# Shaping a nanobody against a bacterial ABM domain protein

Target sequence: MIITVARVTDLDRFLEIFRTLGAEKRGEHGCRSARVYIDPDDAQRVWSIFDWDEKDYAGFLLDPEIPAIARQLALQGPPVHVDAAIELEA

Starting nanobody sequence: QVQLQESGGGLVQAGGSLRVSCAASGRTVSDLSMAWFRQAPGKEREFLAAMTNDGRTHYGDSVRGRFTISRDYAKNSVDLQLDGLRPEDTAVYYCAADSNPLIFPWFDNYEYWGQGTQVTVSS

Computed backbone of the complex, before any changes:
């Protein structure tokens, strides 16, 4: 599971590219599903939860076609991968 | 805390070569994602090359085939070999590093930056 946080300048534009060109590229790198959540305290902050192996995500980050797609996503900066602060069995 | 120190800049004739080096302190280079950028006066900062903590590399389109990024574990440095230099390569060359292994290498949102080293290419 991969979790990222990004800030966007235009949510509709972000979602349009995220579900089209972004989905195609994620699928090429083994992503199985994606969910986008809007931060309740900041409408420009999006949280994305992916069913994605970490090694495949690492390959996605290095794909030379991603910069052109990213420029269309209305991002204020790069999506940031976040790790769990803690992992519990209950 | 990571500190980065660039070296190896200078004046070189067109067609020449130069090696710039980025020494890291506080962390081993094998624990960092590291990159080189450059910025010429009046231009935006440009991504040149990156190396992930596990040694994979990525190059910007303008320098692919001419510049080579490598690590030197003895010096705890990441170096950029600059070959086939042209006057348009004249810029301040910056080293950057991040402790997160899962970042996009071409974004300039790295945690740590060096102060830069000047490379000047004369015609």
């Amino acid at each position: 599971m991969i979790i990222t946080v990004a800030r966007v300048t235009d949510l509709d534009r972000f979602l349009e590219i995220f579900r089209t060109l972004g989905a195609e590229k994620r699928g090429e790198h083994g992503c199985r599903s994606a969910r986008v959540y809007i931060d309740p305290d900041d409408a420009q902050r999006v949280w994305s939860i992916f069913d994605w192996d970490e090694k495949d995500y690492a390959g996605f980050l290095l794909d030379p076609e991603i910069p052109a797609i990213a420029r269309q996503l209305a991002l204020q900066g790069p999506p940031v991968h976040v790790d769990a602060a803690i992992e519990l069995e209950a | 805390q990571v500190q980065l120190q660039e070296s190896g800049g200078g004046l070189v004739q067109a067609g020449g070569s130069l090696r710039v080096s980025c020494a890291a302190s506080g962390r081993t280079v094998s624990d960092l994602s590291m990159a080189w950028f450059r910025q010429a006066p009046g231009k935006e900062r440009e991504f040149l090359a990156a190396m992930t903590n596990d040694g994979r590399t990525h190059y910007g389109d303008s320098v692919r085939g001419r510049f080579t990024i490598s690590r030197d574990y003895a010096k705890n440095s990441v170096d950029l070999q600059l070959d086939g230099l042209r006057p348009e390569d004249t810029a301040v060359y910056y080293c950057a590093a991040d402790s997160n292994p899962l970042i996009f290498p071409w974004f300039d949102n790295y945690e740590y930056w060096g102060q830069g080293t000047q490379v000047t290419v004369s015609s």

The target is a bacterial ABM domain-containing protein, possibly shown as a single domain, and the binder is a 123-residue nanobody. All structures here, and all verdicts on binding, are computed rather than measured. Residues are numbered sequentially along each chain, not by an antibody scheme.

The site on the target is largely hydrophobic. It takes in a helical stretch from Glu54 to Leu62, a turn at Pro64, another helical stretch bearing Ile66, Pro67 and Ala70, and a loop from Leu75 to His81.

In the starting binder, Arg56 and His58 of the CDR2 loop meet target Leu62. The CDR3 loop covers most of the site: Leu102 lies along the first helix, Phe104 sits between the helices and the target loop, Pro105 and Trp106 rest against the helices, and Phe107 and Asn109 meet target Pro78.

Each variant carries one mutation and is compared with the template, meaning the best design so far.

## CDR2 and the contacts around target Pro78

How would mutating binder Thr52 to Ser change engagement with the target?

Result: It is predicted to weaken engagement, so Thr52 stays. This CDR2 threonine only grazes target Leu62, and the serine variant cannot be placed reliably on the target. Serine keeps the hydroxyl but lacks the methyl group, which may help fill the edge of the interface or steady the loop.

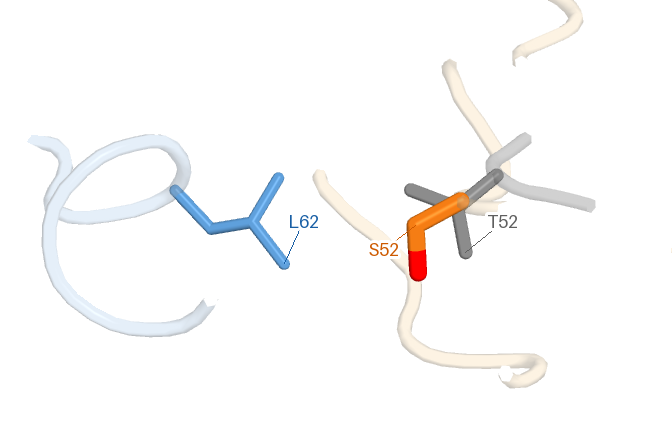
Thr52 to Ser near target Leu62, with the old side chain in gray, the new one in orange and the target in blue. The close-ups each come from a single predicted structure, whose polar contacts are dashed; only those that persist from model to model count as bonds in the text.

What is the expected binding outcome of changing binder Phe107 to Met?

Result: Probably diminished binding, and the template is kept. The CDR3 phenylalanine rests against target Pro78, whereas the methionine variant has no dependable bound structure. Aromatic faces pair well with proline rings, and a flexible chain may be a poor substitute even though it is hydrophobic.

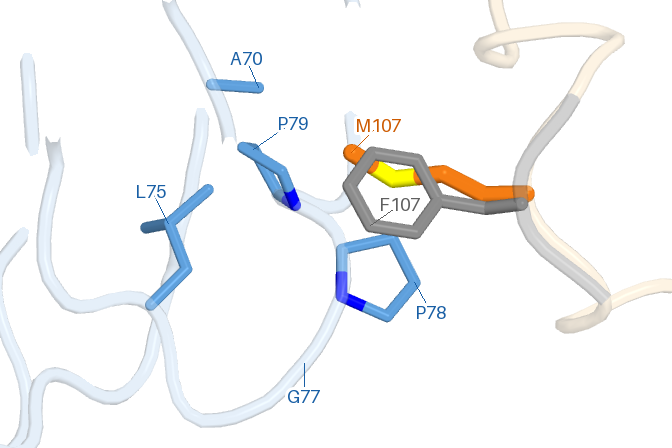
Phe107 to Met, with target Ala70, Leu75, Gly77, Pro78 and Pro79.

Would changing His58 to Leu make this binder worse at binding the target, or better?

Result: Better, by prediction, and Leu58 joins the template. The CDR2 histidine touches target Leu62 and Pro64 and forms a hydrogen bond to the Leu62 backbone. Leucine keeps both neighbors but gives up that bond, and binder Pro105 also loses its packing against target Leu62. A likely reading is that this nonpolar patch suits a hydrocarbon side chain, which is easier to take out of water than histidine.

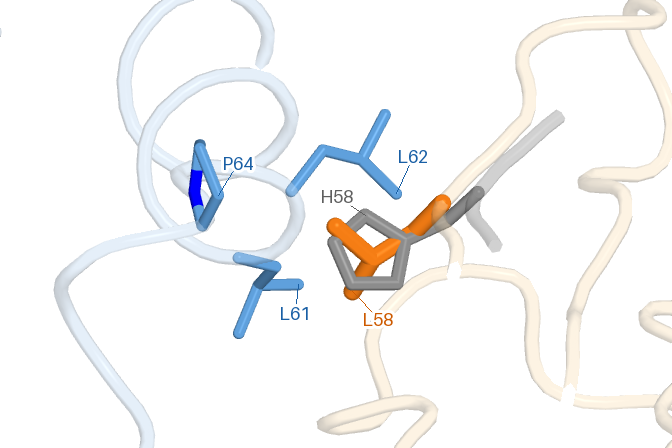
His58 to Leu, with target Leu61, Leu62 and Pro64.

Is the Phe107 to Ile variant a better binder than the template?

Result: No, it is predicted to be a far poorer one, and Phe107 remains. In this template the ring lies against target Gly77 and Pro78. With isoleucine the binding arrangement becomes uncertain, perhaps because a shorter, branched side chain cannot offer the loop a flat face.

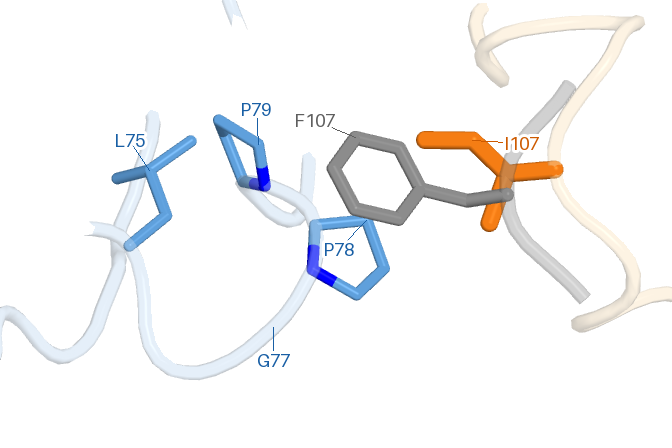
Phe107 to Ile, with target Leu75, Gly77, Pro78 and Pro79.

Is binding better after mutating binder Asn109 to Leu, or not?

Result: Predicted binding is much worse, so Asn109 stays. The asparagine, in CDR3, contacts target Pro78, while the leucine variant yields no trustworthy complex. The two side chains are similar in shape, so this position may tolerate a polar amide more readily than a hydrophobic branch.

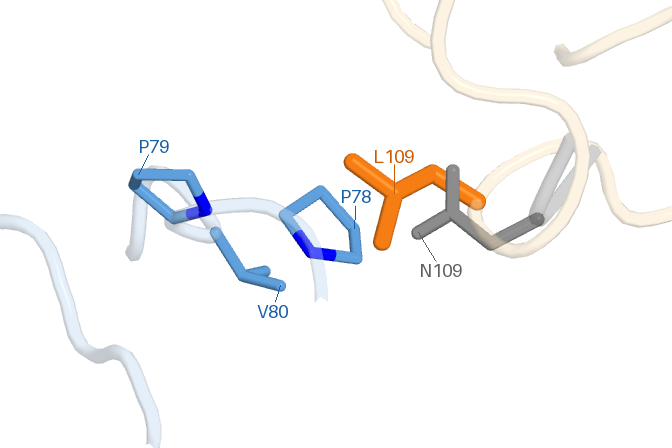
Asn109 to Leu, laid onto the earlier design's pose, with target Pro78, Pro79 and Val80.

## CDR3 along the target helices

What does changing binder Leu102 to Arg do to binding?

Result: It impairs computed binding, and Leu102 is retained. Leucine nestles among target Glu54, Tyr57, Ala58, Leu61 and His81. Arginine forms salt bridges with target Glu54 and Asp83 and still meets His81, but leaves Tyr57, Ala58 and Leu61. Binder Phe104 also loses contact with target Ile66. Salt bridges at a surface compete with water, and here they apparently fail to repay the lost packing.

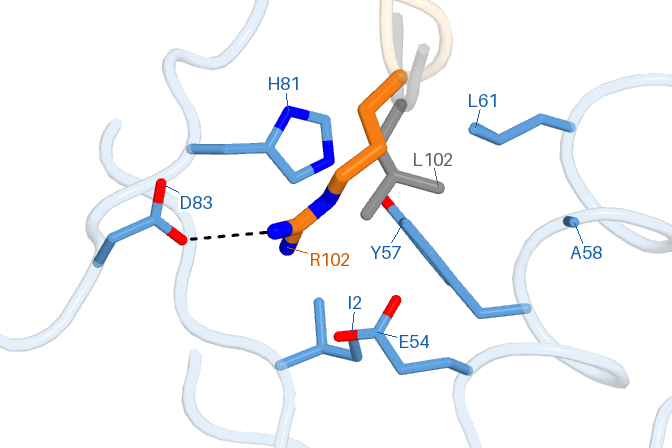
Leu102 to Arg, with target Glu54, Tyr57, Ala58, Leu61, His81 and Asp83.

How would mutating binder Ile103 to Gly change engagement with the target?

Result: It weakens modelled engagement, so the template stands. Both residues only brush target Leu61, and the contacts do not explain the loss. One possibility is that isoleucine helps hold CDR3 in shape between binder Leu102 and Phe104.

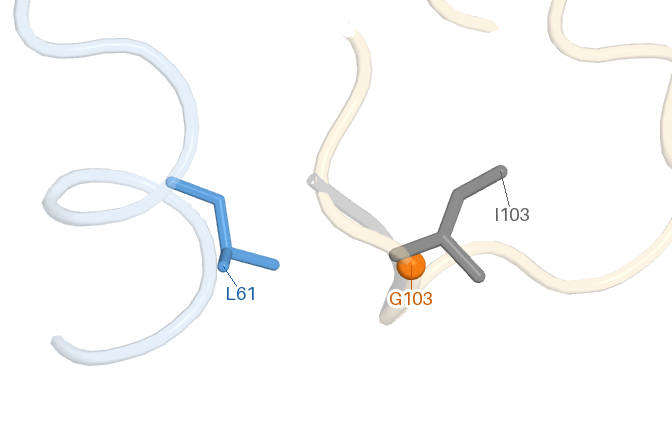
Ile103 to Gly, with target Leu61.

What binding outcome is expected from changing binder Phe104 to Trp?

Result: Probably about the same binding, and Phe104 is kept. Phenylalanine sits among target Phe60, Leu61, Ile66 and Pro79. Tryptophan loses Ile66, reaches target Ala70 and Pro78, and adds a hydrogen bond to target Tyr57. Meanwhile, binder Leu102 loses contact with target Leu61. The larger ring seems to fit, with gains and losses roughly cancelling.

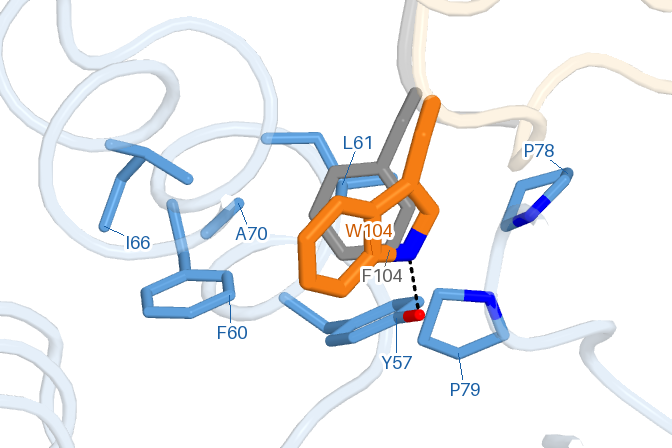
Phe104 to Trp, with target Tyr57, Phe60, Leu61, Ile66, Ala70, Pro78 and Pro79.

Would changing Ile103 to Thr make the binder worse or better?

Result: Worse, according to the prediction, so Ile103 stays. Threonine, like isoleucine, makes only glancing contact with target Leu61, so the interface again offers no explanation. Both branch close to the backbone, which suggests that branching alone is not enough and that size or nonpolar character matters.

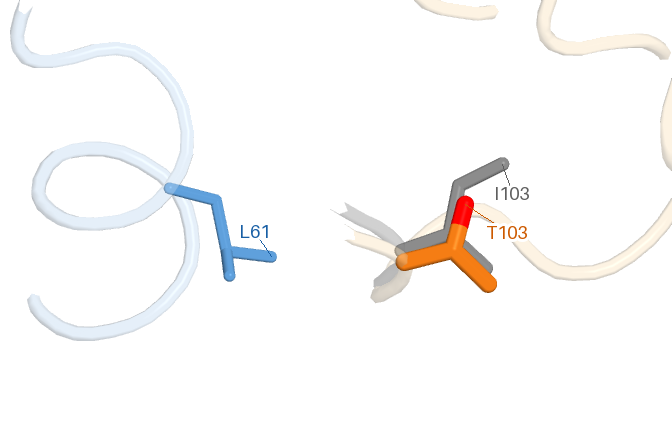
Ile103 to Thr, with target Leu61.

Does the Trp106 to Phe variant bind better than the template?

Result: Yes, it is the better binder by prediction, and Phe106 is carried forward alongside Leu58. In the template, tryptophan contacts target Ile66 and Pro67. Phenylalanine keeps both and adds target Ala70. The smaller ring may settle more closely against this nonpolar helix face, so trimming a side chain need not cost contact.

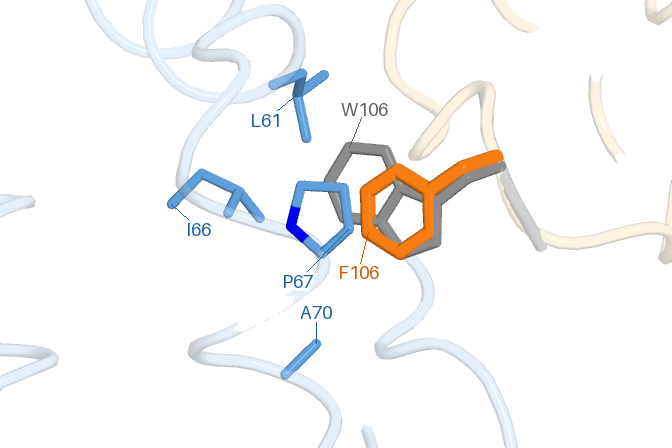
Trp106 to Phe, with target Leu61, Ile66, Pro67 and Ala70.

## CDR3 against the target loop

Is binding better after mutating binder Phe107 to Val, or not?

Result: It is computed to be far worse, and the template is unchanged. Phenylalanine covers target Gly77 and Pro78, but the valine variant has no reliable placement. Valine is hydrophobic, yet probably too short to cover the same stretch of loop.

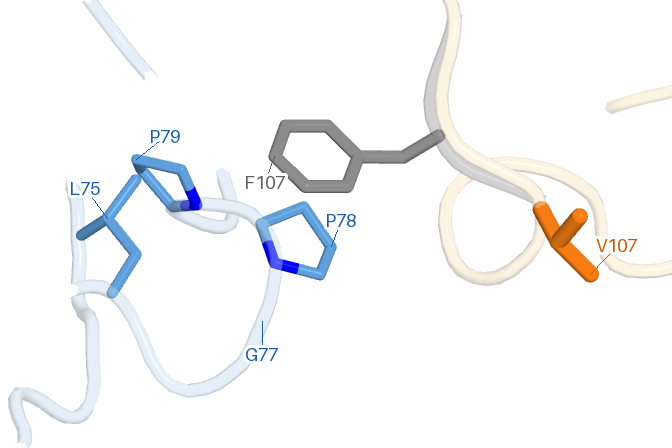
Phe107 to Val, laid onto the earlier design's pose, with target Leu75, Gly77, Pro78 and Pro79.

What does changing binder Phe107 to Ser do to binding?

Result: It severely impairs predicted binding, so Phe107 stays. A small polar group replaces the ring that meets target Gly77 and Pro78, and the resulting complex is too uncertain to read. Together with methionine, isoleucine and valine, this points to a need for a broad aromatic surface.

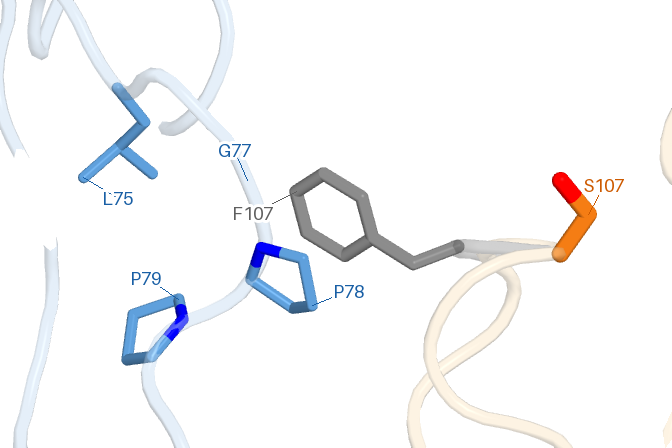
Phe107 to Ser, laid onto the earlier design's pose, with target Leu75, Gly77, Pro78 and Pro79.

How would mutating binder Asn109 to Gly change engagement with the target?

Result: It leaves predicted engagement about the same, and the template keeps Asn109. Asparagine touches target Pro78, while glycine makes no consistent contact with the target. That contact therefore seems dispensable, and leucine's earlier penalty more likely comes from what it adds than from the amide it removes.

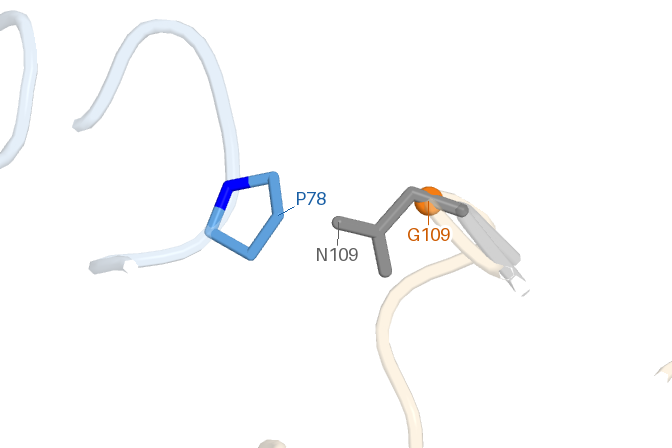
Asn109 to Gly, with target Pro78.

## CDR3 across the site, from target Leu61 to Pro78

What is the expected binding outcome of changing binder Pro105 to Ala?

Result: Probably greatly diminished binding, so Pro105 is retained. In this template proline only skims target Leu61 and Leu62, and alanine does the same, leaving the drop unexplained by contacts. Proline restricts the backbone and may position the neighboring rings of binder Phe104 and Phe106.

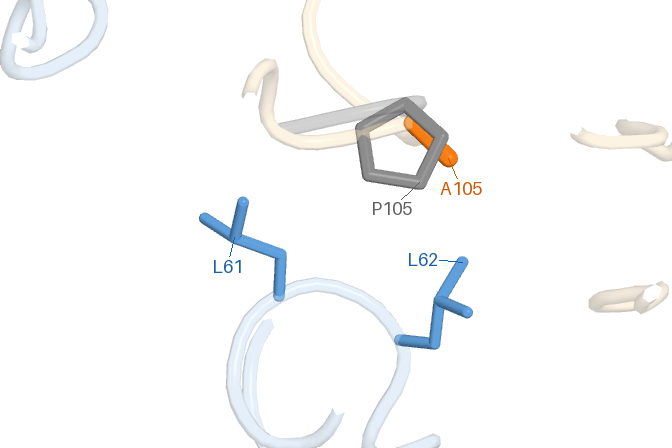
Pro105 to Ala, with target Leu61 and Leu62.

Would changing Ile103 to Ala make this binder worse at binding, or better?

Result: Much worse, as modelled, and Ile103 remains. Isoleucine has only marginal contact with target Leu61, yet the alanine variant cannot be placed with confidence. As with glycine and threonine, a lost supporting role within the binder is plausible. Alanine is tested on a different template, so its larger penalty does not show that it suits the position less than they do.

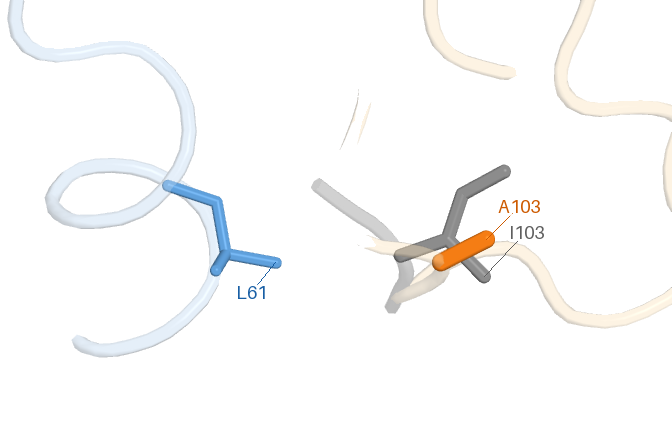
Ile103 to Ala, with target Leu61.

Is the Phe107 to Trp variant a better binder than the template?

Result: Yes, it is predicted to bind better, and Trp107 enters the template. Tryptophan preserves phenylalanine's contacts with target Gly77 and Pro78 and extends to target Ala70 and Leu75. It appears to keep the aromatic face that the other replacements lack, while bridging the target's loop and nearby helix.

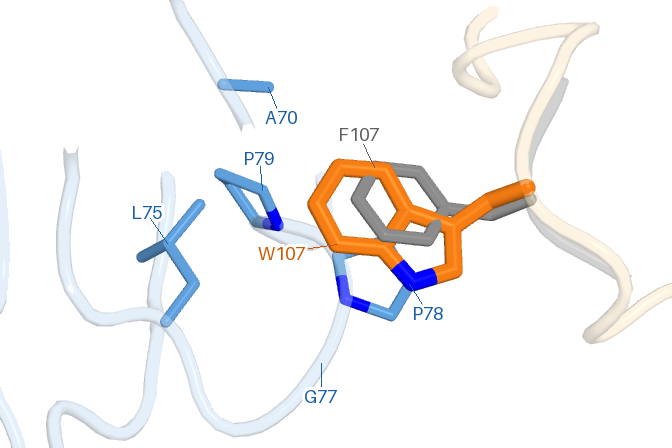
Phe107 to Trp, with target Ala70, Leu75, Gly77, Pro78 and Pro79.

Is binding better after mutating binder Leu102 to Phe, or not?

Result: It is expected to be far worse, so Leu102 stays. Leucine fits among target Glu54, Tyr57, Ala58, Leu61 and His81, whereas the phenylalanine variant gives no dependable complex. Since arginine also fares poorly, this spot may favor leucine's size and shape over larger side chains, whether charged or hydrophobic.

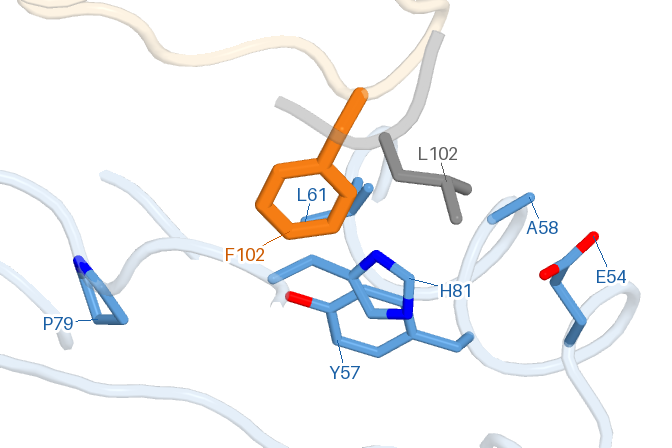
Leu102 to Phe, laid onto the earlier design's pose, with target Glu54, Tyr57, Ala58, Leu61, Pro79 and His81.

## The whole interface

The best design combines His58 to Leu, Trp106 to Phe and Phe107 to Trp. It is predicted to bind far better than the starting nanobody, and its interface is modelled with confidence.

Final nanobody sequence: QVQLQESGGGLVQAGGSLRVSCAASGRTVSDLSMAWFRQAPGKEREFLAAMTNDGRTLYGDSVRGRFTISRDYAKNSVDLQLDGLRPEDTAVYYCAADSNPLIFPFWDNYEYWGQGTQVTVSS

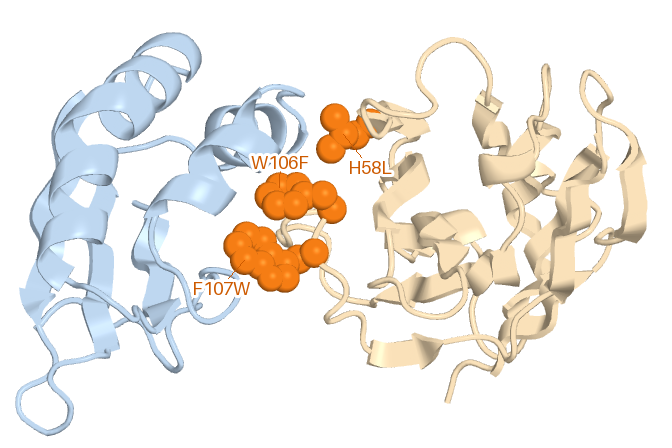
The final complex, with the target in pale blue, the binder in pale orange and the mutated side chains Leu58, Phe106 and Trp107 as orange spheres.

The predictions favor a binder that covers this site with closely fitted hydrophobic side chains, mostly from CDR3. Position 102 suits leucine, set between the target's first helix and His81. Position 104 accepts phenylalanine or tryptophan beside target Phe60, Leu61 and Pro79. Ring size matters at the next two aromatic positions: phenylalanine is favored at 106, against target Ile66, Pro67 and Ala70, and tryptophan at 107, spanning target Ala70, Leu75, Gly77 and Pro78. In CDR2, nonpolar Leu58 is favored against target Leu62 and Pro64, with binder Thr52 and the untested Arg56 also meeting Leu62.

The predictions also favor keeping binder Ile103 and Pro105, which may shape CDR3 despite their modest contact with the target, and they allow asparagine or glycine at 109. They argue against nonaromatic residues at 107, leucine at 109, serine at 52, and arginine or phenylalanine at 102. In these models, a new salt bridge or hydrogen bond brings no net gain when it displaces existing nonpolar packing.